An arginine in a surface loop of the target, an ATPase AAA-type core domain-containing protein, lies between two helices of an 85-residue minibinder, offering its charged tip to acidic groups and its long stem to nonpolar ones.

Target sequence: MKFIKQEIRLSVENVDPPTSFKKHRHGSLLPNTIRALIVGPSGCGKTNLIFTLLTHINGIRFHNVYIYSKTLDQPKYKMLSDILSDTDVGLFKFYENEQVIEPEKALPNSVFVFDDIISENQKIARTYFSRGRHNLIDVCYLAQSYSKVPKQLLRDNANFIVLFKQDETNLKHVYNEHCSGDMTYFELKIFCTSCWRKGRFEFIVINKDCERDNGRYRHGFDTFVVI

Starting binder: MSLKEQLVKGIREVVEEIQKETEGSEEEIQEKKQKALQLLMLKYRGRLVQQDKGNDFLDELEKINNSKYSNTEKHEKYIEEIKKL

The predicted pose of the binder on its target:
């Protein structure tokens, strides 16, 4: 294989805004823009995980929180409301799909949480995953099973995958979609099961914005794994 | 009161309240201090995110929080960073 540089040149010019405009970022272990899938069965720790991301100093940095959930009555959302009521953080809740505003109408510097909506029309969630970052909106999508999440625009656009215990069928989807360039399926299975067997609430992270050997694969948020 | 003054006052109140705490081990007291700091930073999160220097400030707080400095040293460093806002 040979690379033959031509005398006539055509180079891509940088027309992006100056880097000094990059004000929207989060804790150092998180990607600069977040399109997160948080996947795990009921009772696995997803509630504690999303609370940590929203409240921790090393977590998600935002002015506003939007929540669309069919289960807004859960104690976790009442607790979140109580915590945020004494803060300058805006909290906006949607129960019905038709009420969910488009990303262009949402306030910037926000995080949008989609929880327990797998039975609903997925168009608005896809829209946030594809266009939300253009209005400085980060997104988190909570689900019980990876394969139930729509592939188009959700699984395909995710850059931050939090994975609690999943069966082999779901893990094969994760492999084919995110990991097959980095490792074999057997290596992924060993990695995941090694982490999950260490405790009831264990999870792995795939951060696609990181280099393969520098934070792309993790046990938890802060233990980097070299496959 | 300015955001800077509110943050300085808030940090001093956290330290003073924790210093009066006589219950629990040193580890339990440090955990309470960490949680109180996180809640304080959450209280002003919205204004911090919208300020030009707000993310830089939060980056420095993250470094201080994760450091091996003593709690007294961390407090002094938090105050120094607030003054830069």
């Amino acid at each position: 294989m040979k690379f033959i540089k031509q005398e006539i040149r055509l180079s891509v010019e940088n027309v992006d805004p100056p880097t000094s405009f990059k004000k929207h970022r989060h804790g150092s272990l998180l990607p600069n823009t977040i399109r997160a899938l948080i996947v795990g069965p009921s009772g696995c720790g997803k509630t504690n995980l999303i609370f940590t991301l929203l409240t921790h100093i090393n977590g998600i940095r935002f002015h506003n929180v939007y929540i669309y959930s069919k289960t807004l009555d859960q104690p976790k959302y009442k607790m979140l409301s109580d915590i945020l009521s004494d803060t300058d953080v805006g909290l906006f809740k949607f129960y019905e799909n038709e009420q969910v505003i488009e990303p262009e109408k949402a306030l910037p510097n926000s995080v949008f949480v989609f929880d327990d909506i797998i039975s609903e029309n997925q168009k608005i969630a896809r829209t946030y995953f594809s266009r939300g970052r253009h209005n400085l909106i980060d997104v988190c999508y909570l689900a019980q099973s990876y394969s139930k999440v729509p592939k188009q625009l959700l699984r395909d656009n995710a850059n931050f995958i939090v994975l609690f215990k999943q069966d082999e069928t779901n893990l094969k989807h994760v492999y084919n979609e995110h990991c097959s360039g980095d490792m074999t399926y057997f290596e992924l299975k060993i990695f995941c099961t090694s982490c999950w067997r260490k405790g009831r609430f264990e999870f792995i992270v795939i951060n696609k914005d990181c280099e393969r050997d520098n934070g792309r694969y993790r046990h938890g948020f802060d233990t980097f794994v070299v496959i | 009161m300015s955001l800077k003054e509110q943050l300085v006052k808030g940090i001093r109140e956290v330290v003073e309240e924790i210093q009066k705490e006589t219950e629990g081990s040193e580890e339990e007291i440090q955990e309470k201090k960490q949680k109180a700091l996180q809640l304080l930073m959450l209280k002003y999160r919205g204004r911090l995110v919208q300020q030009d220097k707000g993310n830089d400030f939060l980056d420095e707080l993250e470094k201080i929080n994760n450091s091996k400095y003593s709690n007294t040293e961390k407090h002094e460093k938090y105050i120094e960073e607030i003054k830069k806002l």

The structures here are computed rather than measured, so every effect on binding is a prediction.

That arginine is target R61, and it pairs with binder D59 and E62 on helix 3. From helix 2, binder R45 hydrogen-bonds to the backbone of target L54, T55 and I60, while binder R47 forms a salt bridge with target D88. The starting binder is the first lead, and all mutations are in the binder.

The first design combines D52Q, L58I and E62S, and predicted binding is essentially unchanged. On helix 3, S62 gives up glutamate's salt bridge to target R61 and hydrogen bond to S28, instead touching I57 and bonding to N58. Binder I58 keeps the contact with target R61 and adds I57, while loop residue 52 still only grazes target K23. Gains may offset losses, and the current lead stays.

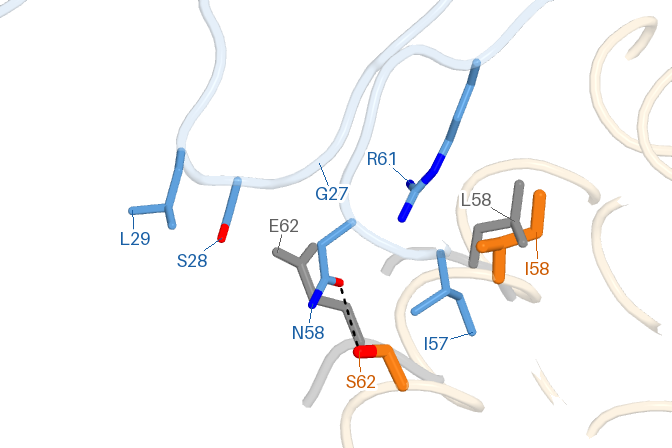
E62S and L58I near target S28, I57, N58 and R61, with old side chains in gray, new ones in orange and target residues in blue. These views use one predicted model apiece and draw its polar contacts as dashes; the description keeps to bonds found in a majority of the models.

With R47K and D52Y, the modelled interface deteriorates. Lysine keeps the backbone hydrogen bond to target D88 but not the salt bridge, perhaps because it lacks arginine's broad guanidinium group. Y52 finds no lasting partner, and binder K43 and R45 lose their backbone bonds to target D88.

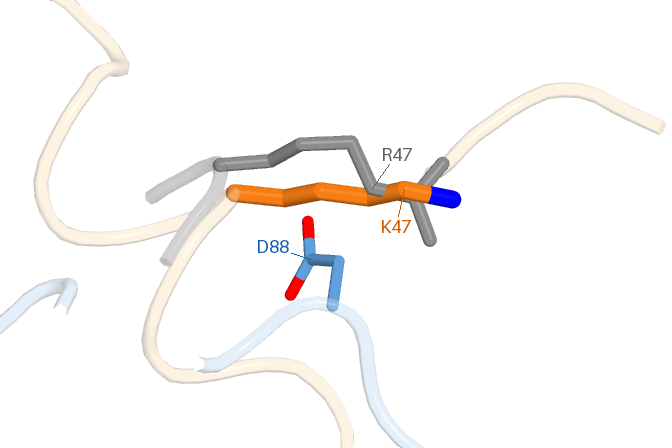
R47K beside target D88.

Q38S with L42G is computed to be strongly unfavorable, and no reliable binding arrangement emerges. In the current lead, these helix 2 residues cover a target patch: Q38 bonds to H56 and touches I57, while L42 rests against T55 and L84. Shortening both probably strips that cover, and glycine may also loosen the helix.

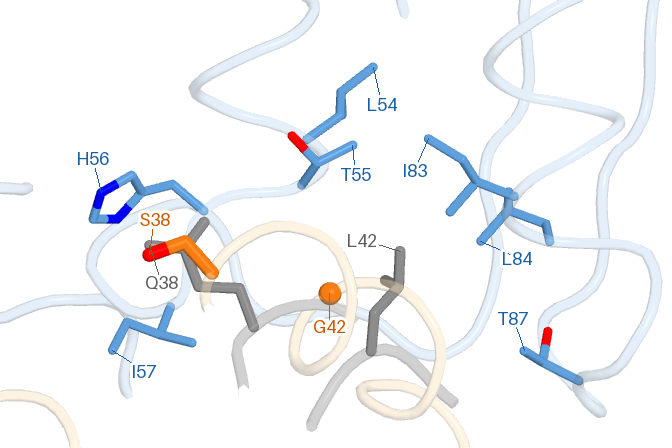
L42G and Q38S near target T55, H56, I57 and L84.

The design carrying M41F, E62A and N65Y is expected to be a stronger binder. On helix 3, N65 had no steady partner, but Y65 lies against target H56 and I57. F41 takes over methionine's contact with target I57, and A62 gives up glutamate's polar interactions. Aromatic cover for this histidine and isoleucine plausibly outweighs the lost salt bridge, though no single mutation can be credited. All three pass into the current lead.

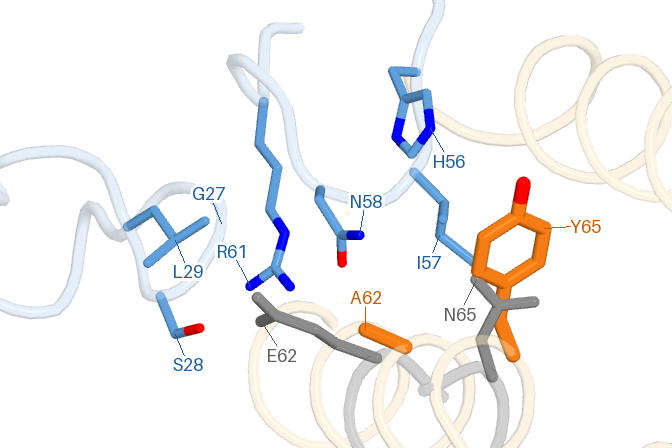
E62A and N65Y near target S28, H56, I57, N58 and R61.

R45F alone reduces predicted binding. In the current lead, this helix 2 arginine hydrogen-bonds to the backbone of target L54, T55, H56 and I60. Phenylalanine leans on target R61 but has no donor for those carbonyl oxygens, which likely explains the loss.

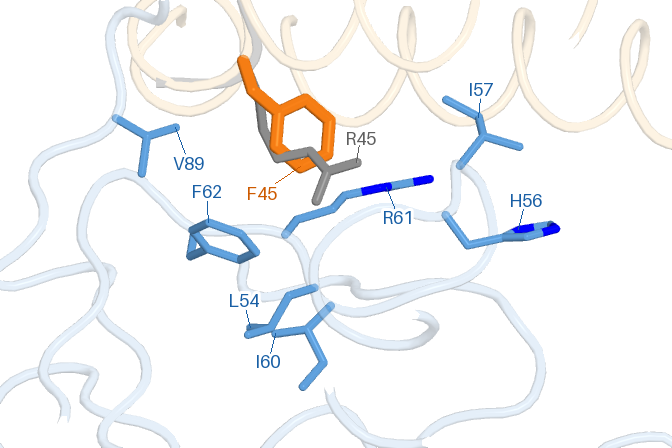
R45F near target L54, H56, I60 and R61.

Combining L42R, R45V and R47K gives a design far inferior by the score. R42 keeps the contact with target T55 and bonds to the backbone of F62, but leaves L84. V45 touches target R61 without arginine's backbone bonds, and K47 again lacks the salt bridge to target D88. An arginine at position 42 does not appear to make up for those removed.

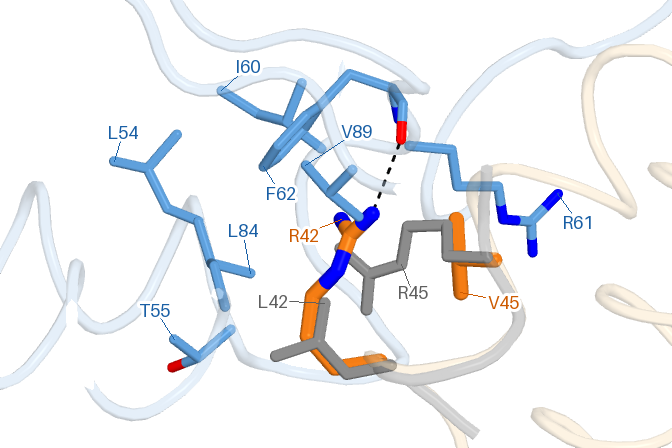
L42R and R45V near target L54, T55, I60, R61, F62 and L84.

F41L and A62T sharply reduce predicted binding. L41 still touches target I57, and T62 presses against it where alanine only brushed it. Binder R45 and Q50 lose hydrogen bonds to target H56 and N109, respectively. These modest changes do not explain so large a drop, although threonine's branched side chain generally suits helices poorly.

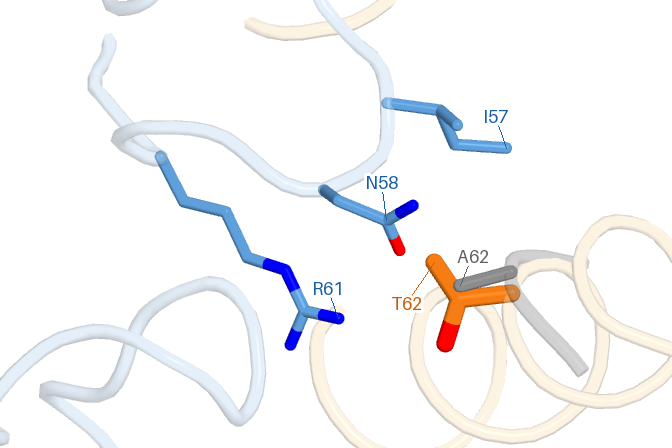
A62T beside target I57, N58 and R61.

Under R45Y, the modelled interface deteriorates severely. Tyrosine settles against target F62, and its hydroxyl replaces none of arginine's backbone bonds. Binder V49 and Q50 also lose hold of target N109. A rigid ring seems a poor substitute for a flexible chain tipped with donors.

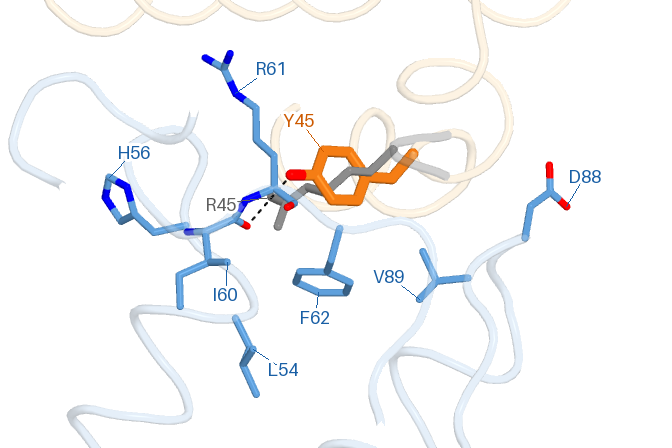
R45Y near target L54, H56, I60 and F62.

The design with K43L, R45L and V49D, all on helix 2, is expected to be a much weaker binder. L43 still touches target T87 but loses the salt bridge to D86 and the backbone bond to D88. L45 offers only nonpolar contact with target R61 and F62. D49 abandons valine's place against target R61, F62 and N109, possibly because a carboxylate is costly to bury.

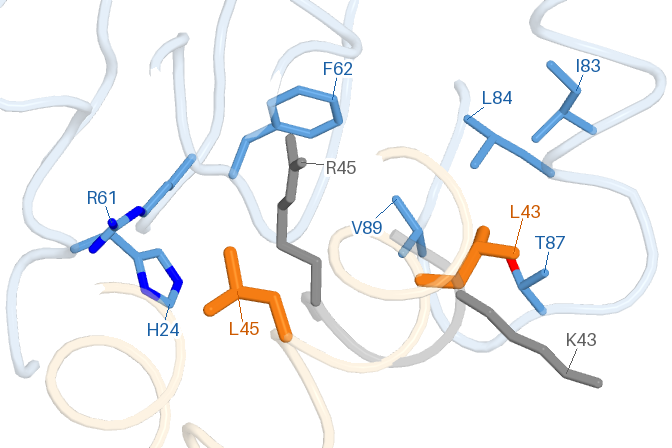
R45L and K43L near target R61, F62 and T87.

Pairing K43L with Q50L is also computed to be highly unfavorable. L43 again retains only target T87, while L50 stays against target H63 but cannot form glutamine's hydrogen bond to N109. Even with binder R45 present, this stretch appears to need polar side chains, though the two mutations' shares are unresolved.

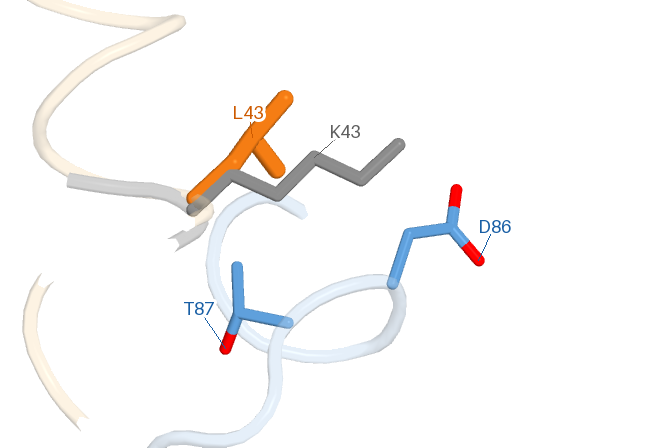
K43L beside target D86 and T87.

After G46Y, predicted binding is greatly reduced. Glycine lets the backbone of helix 2 hydrogen-bond to target H63 and D88. Tyrosine touches target H63 and V89 but loses those bonds, and binder K43 loses its backbone bond to target D88. The ring probably wedges apart surfaces that otherwise meet closely.

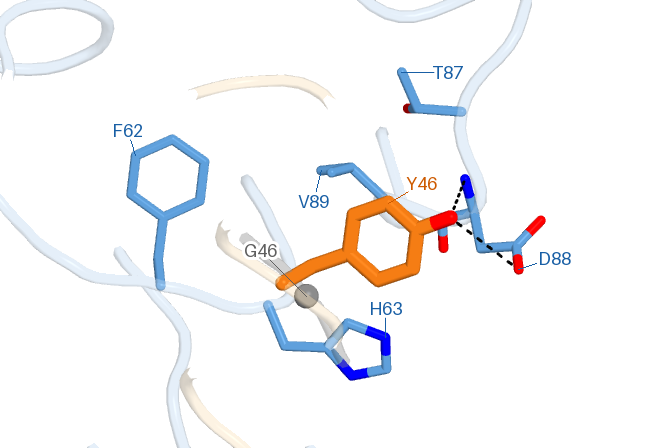
G46Y near target H63, D88 and V89.

With Q38N and N55L, the modelled interface improves. The shorter N38 keeps glutamine's hydrogen bond to the backbone of target I57 and adds one to that of T55. On helix 3, N55 made only a backbone bond to target R61, whereas L55 nestles among K23, H24, R25 and R61, whose stems and ring offer nonpolar surface. Binder Y65 also gains a bond to target H56. Either mutation may be responsible, and both join the current lead.

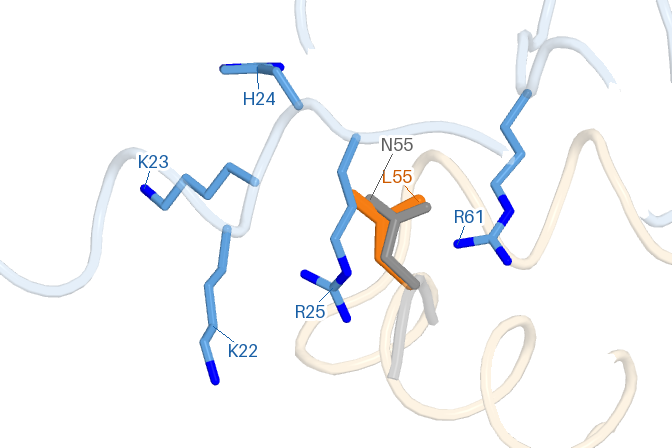
N55L among target K23, H24, R25 and R61.

The combination of G46N, L55F and A62G is far inferior by the score. N46 adds bonds to the target backbone at H63 and D88, yet binder R45 loses its bond to target L54, suggesting that a side chain at 46 again disturbs the fit. F55 loses contact with target K23 and the backbone bond to R25. G62 hardly reaches the target and may destabilize helix 3.

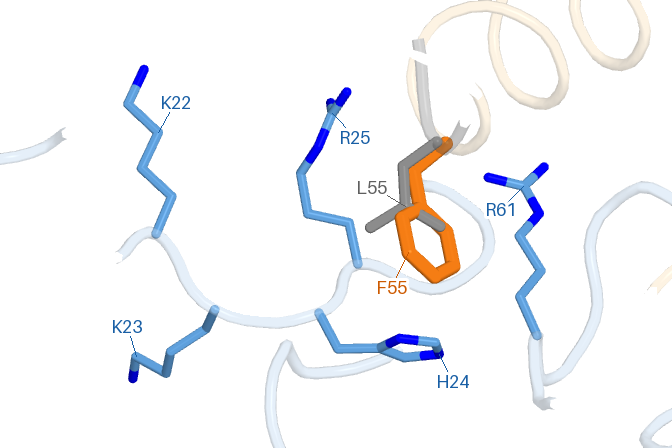
L55F among target K23, H24, R25 and R61.

L37V with Y65Q is computed to be unfavorable. Q65 still touches target I57 but loses both tyrosine's ring contact and its hydrogen bond with H56. On helix 2, V37 gives up a faint contact with target I57, from which binder N38 and F41 also disengage. The result fits a role for aromatic cover here, without isolating it.

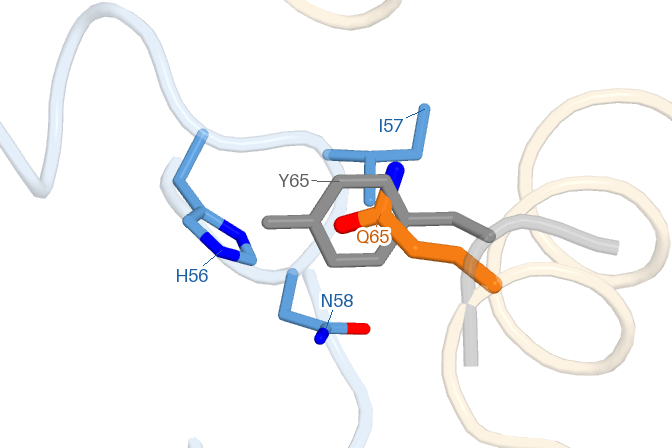
Y65Q beside target H56, I57 and N58.

K83E improves predicted binding and enters the current lead. Neither residue at this helix 4 position makes steady contact with the target, and binder L55 even loses its backbone bond to target R25. The contacts do not explain the gain, although a more negative binder might suit this rather basic site.

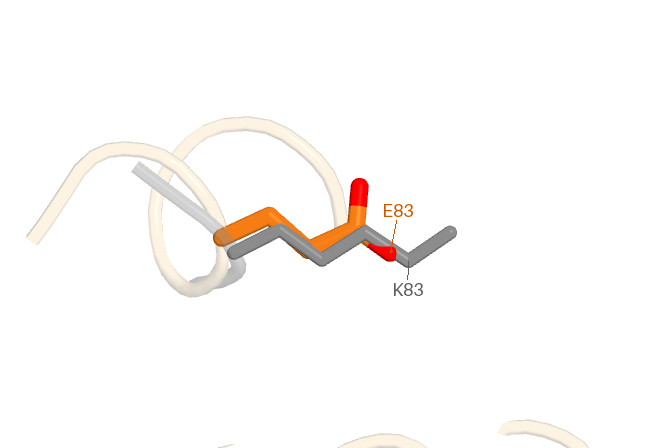
K83E, with no target residue close enough to be drawn.

This last design is the best overall. It carries Q38N, M41F, N55L, E62A, N65Y and K83E, and is predicted to bind far better than the start, with a confidently modelled interface.

Final binder: MSLKEQLVKGIREVVEEIQKETEGSEEEIQEKKQKALNLLFLKYRGRLVQQDKGLDFLDELAKIYNSKYSNTEKHEKYIEEIEKL

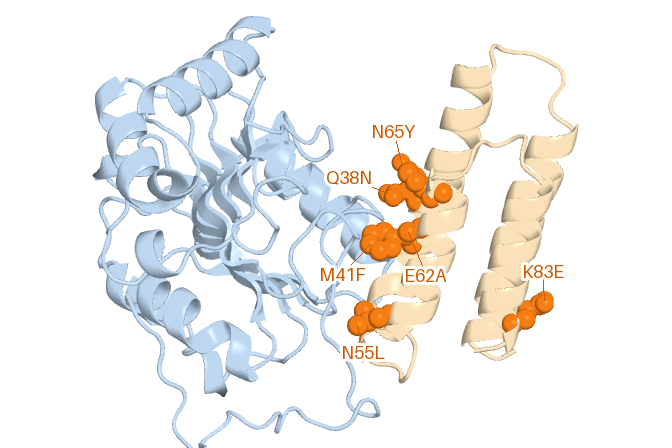
The final complex, with the target in pale blue, the binder in pale orange and side chains that differ from the start as orange spheres.

For this target, the predictions favor arginine at binder position 45, donating hydrogen bonds to the target backbone around L54 and I60, and glycine at 46, allowing close approach to target H63 and D88. Single mutations support both choices, and argue against aromatic rings at either position.

The remaining preferences rest on combined mutations or modelled contacts. Target T55, H56 and I57 suit a small amide at binder 38, leucine at 42 and aromatic rings at 41 and 65. Around target R25 and R61, the models favor valine at 49, leucine at 55 and aspartates at 56 and 59, while the salt bridge from 62 appears dispensable. Binder K43, R47 and Q50 are best kept for the polar surface around target H63, D86 and D88. The predictions discourage replacing these polar anchors with nonpolar groups, placing an acid at 49, or trimming 38 and 42 together.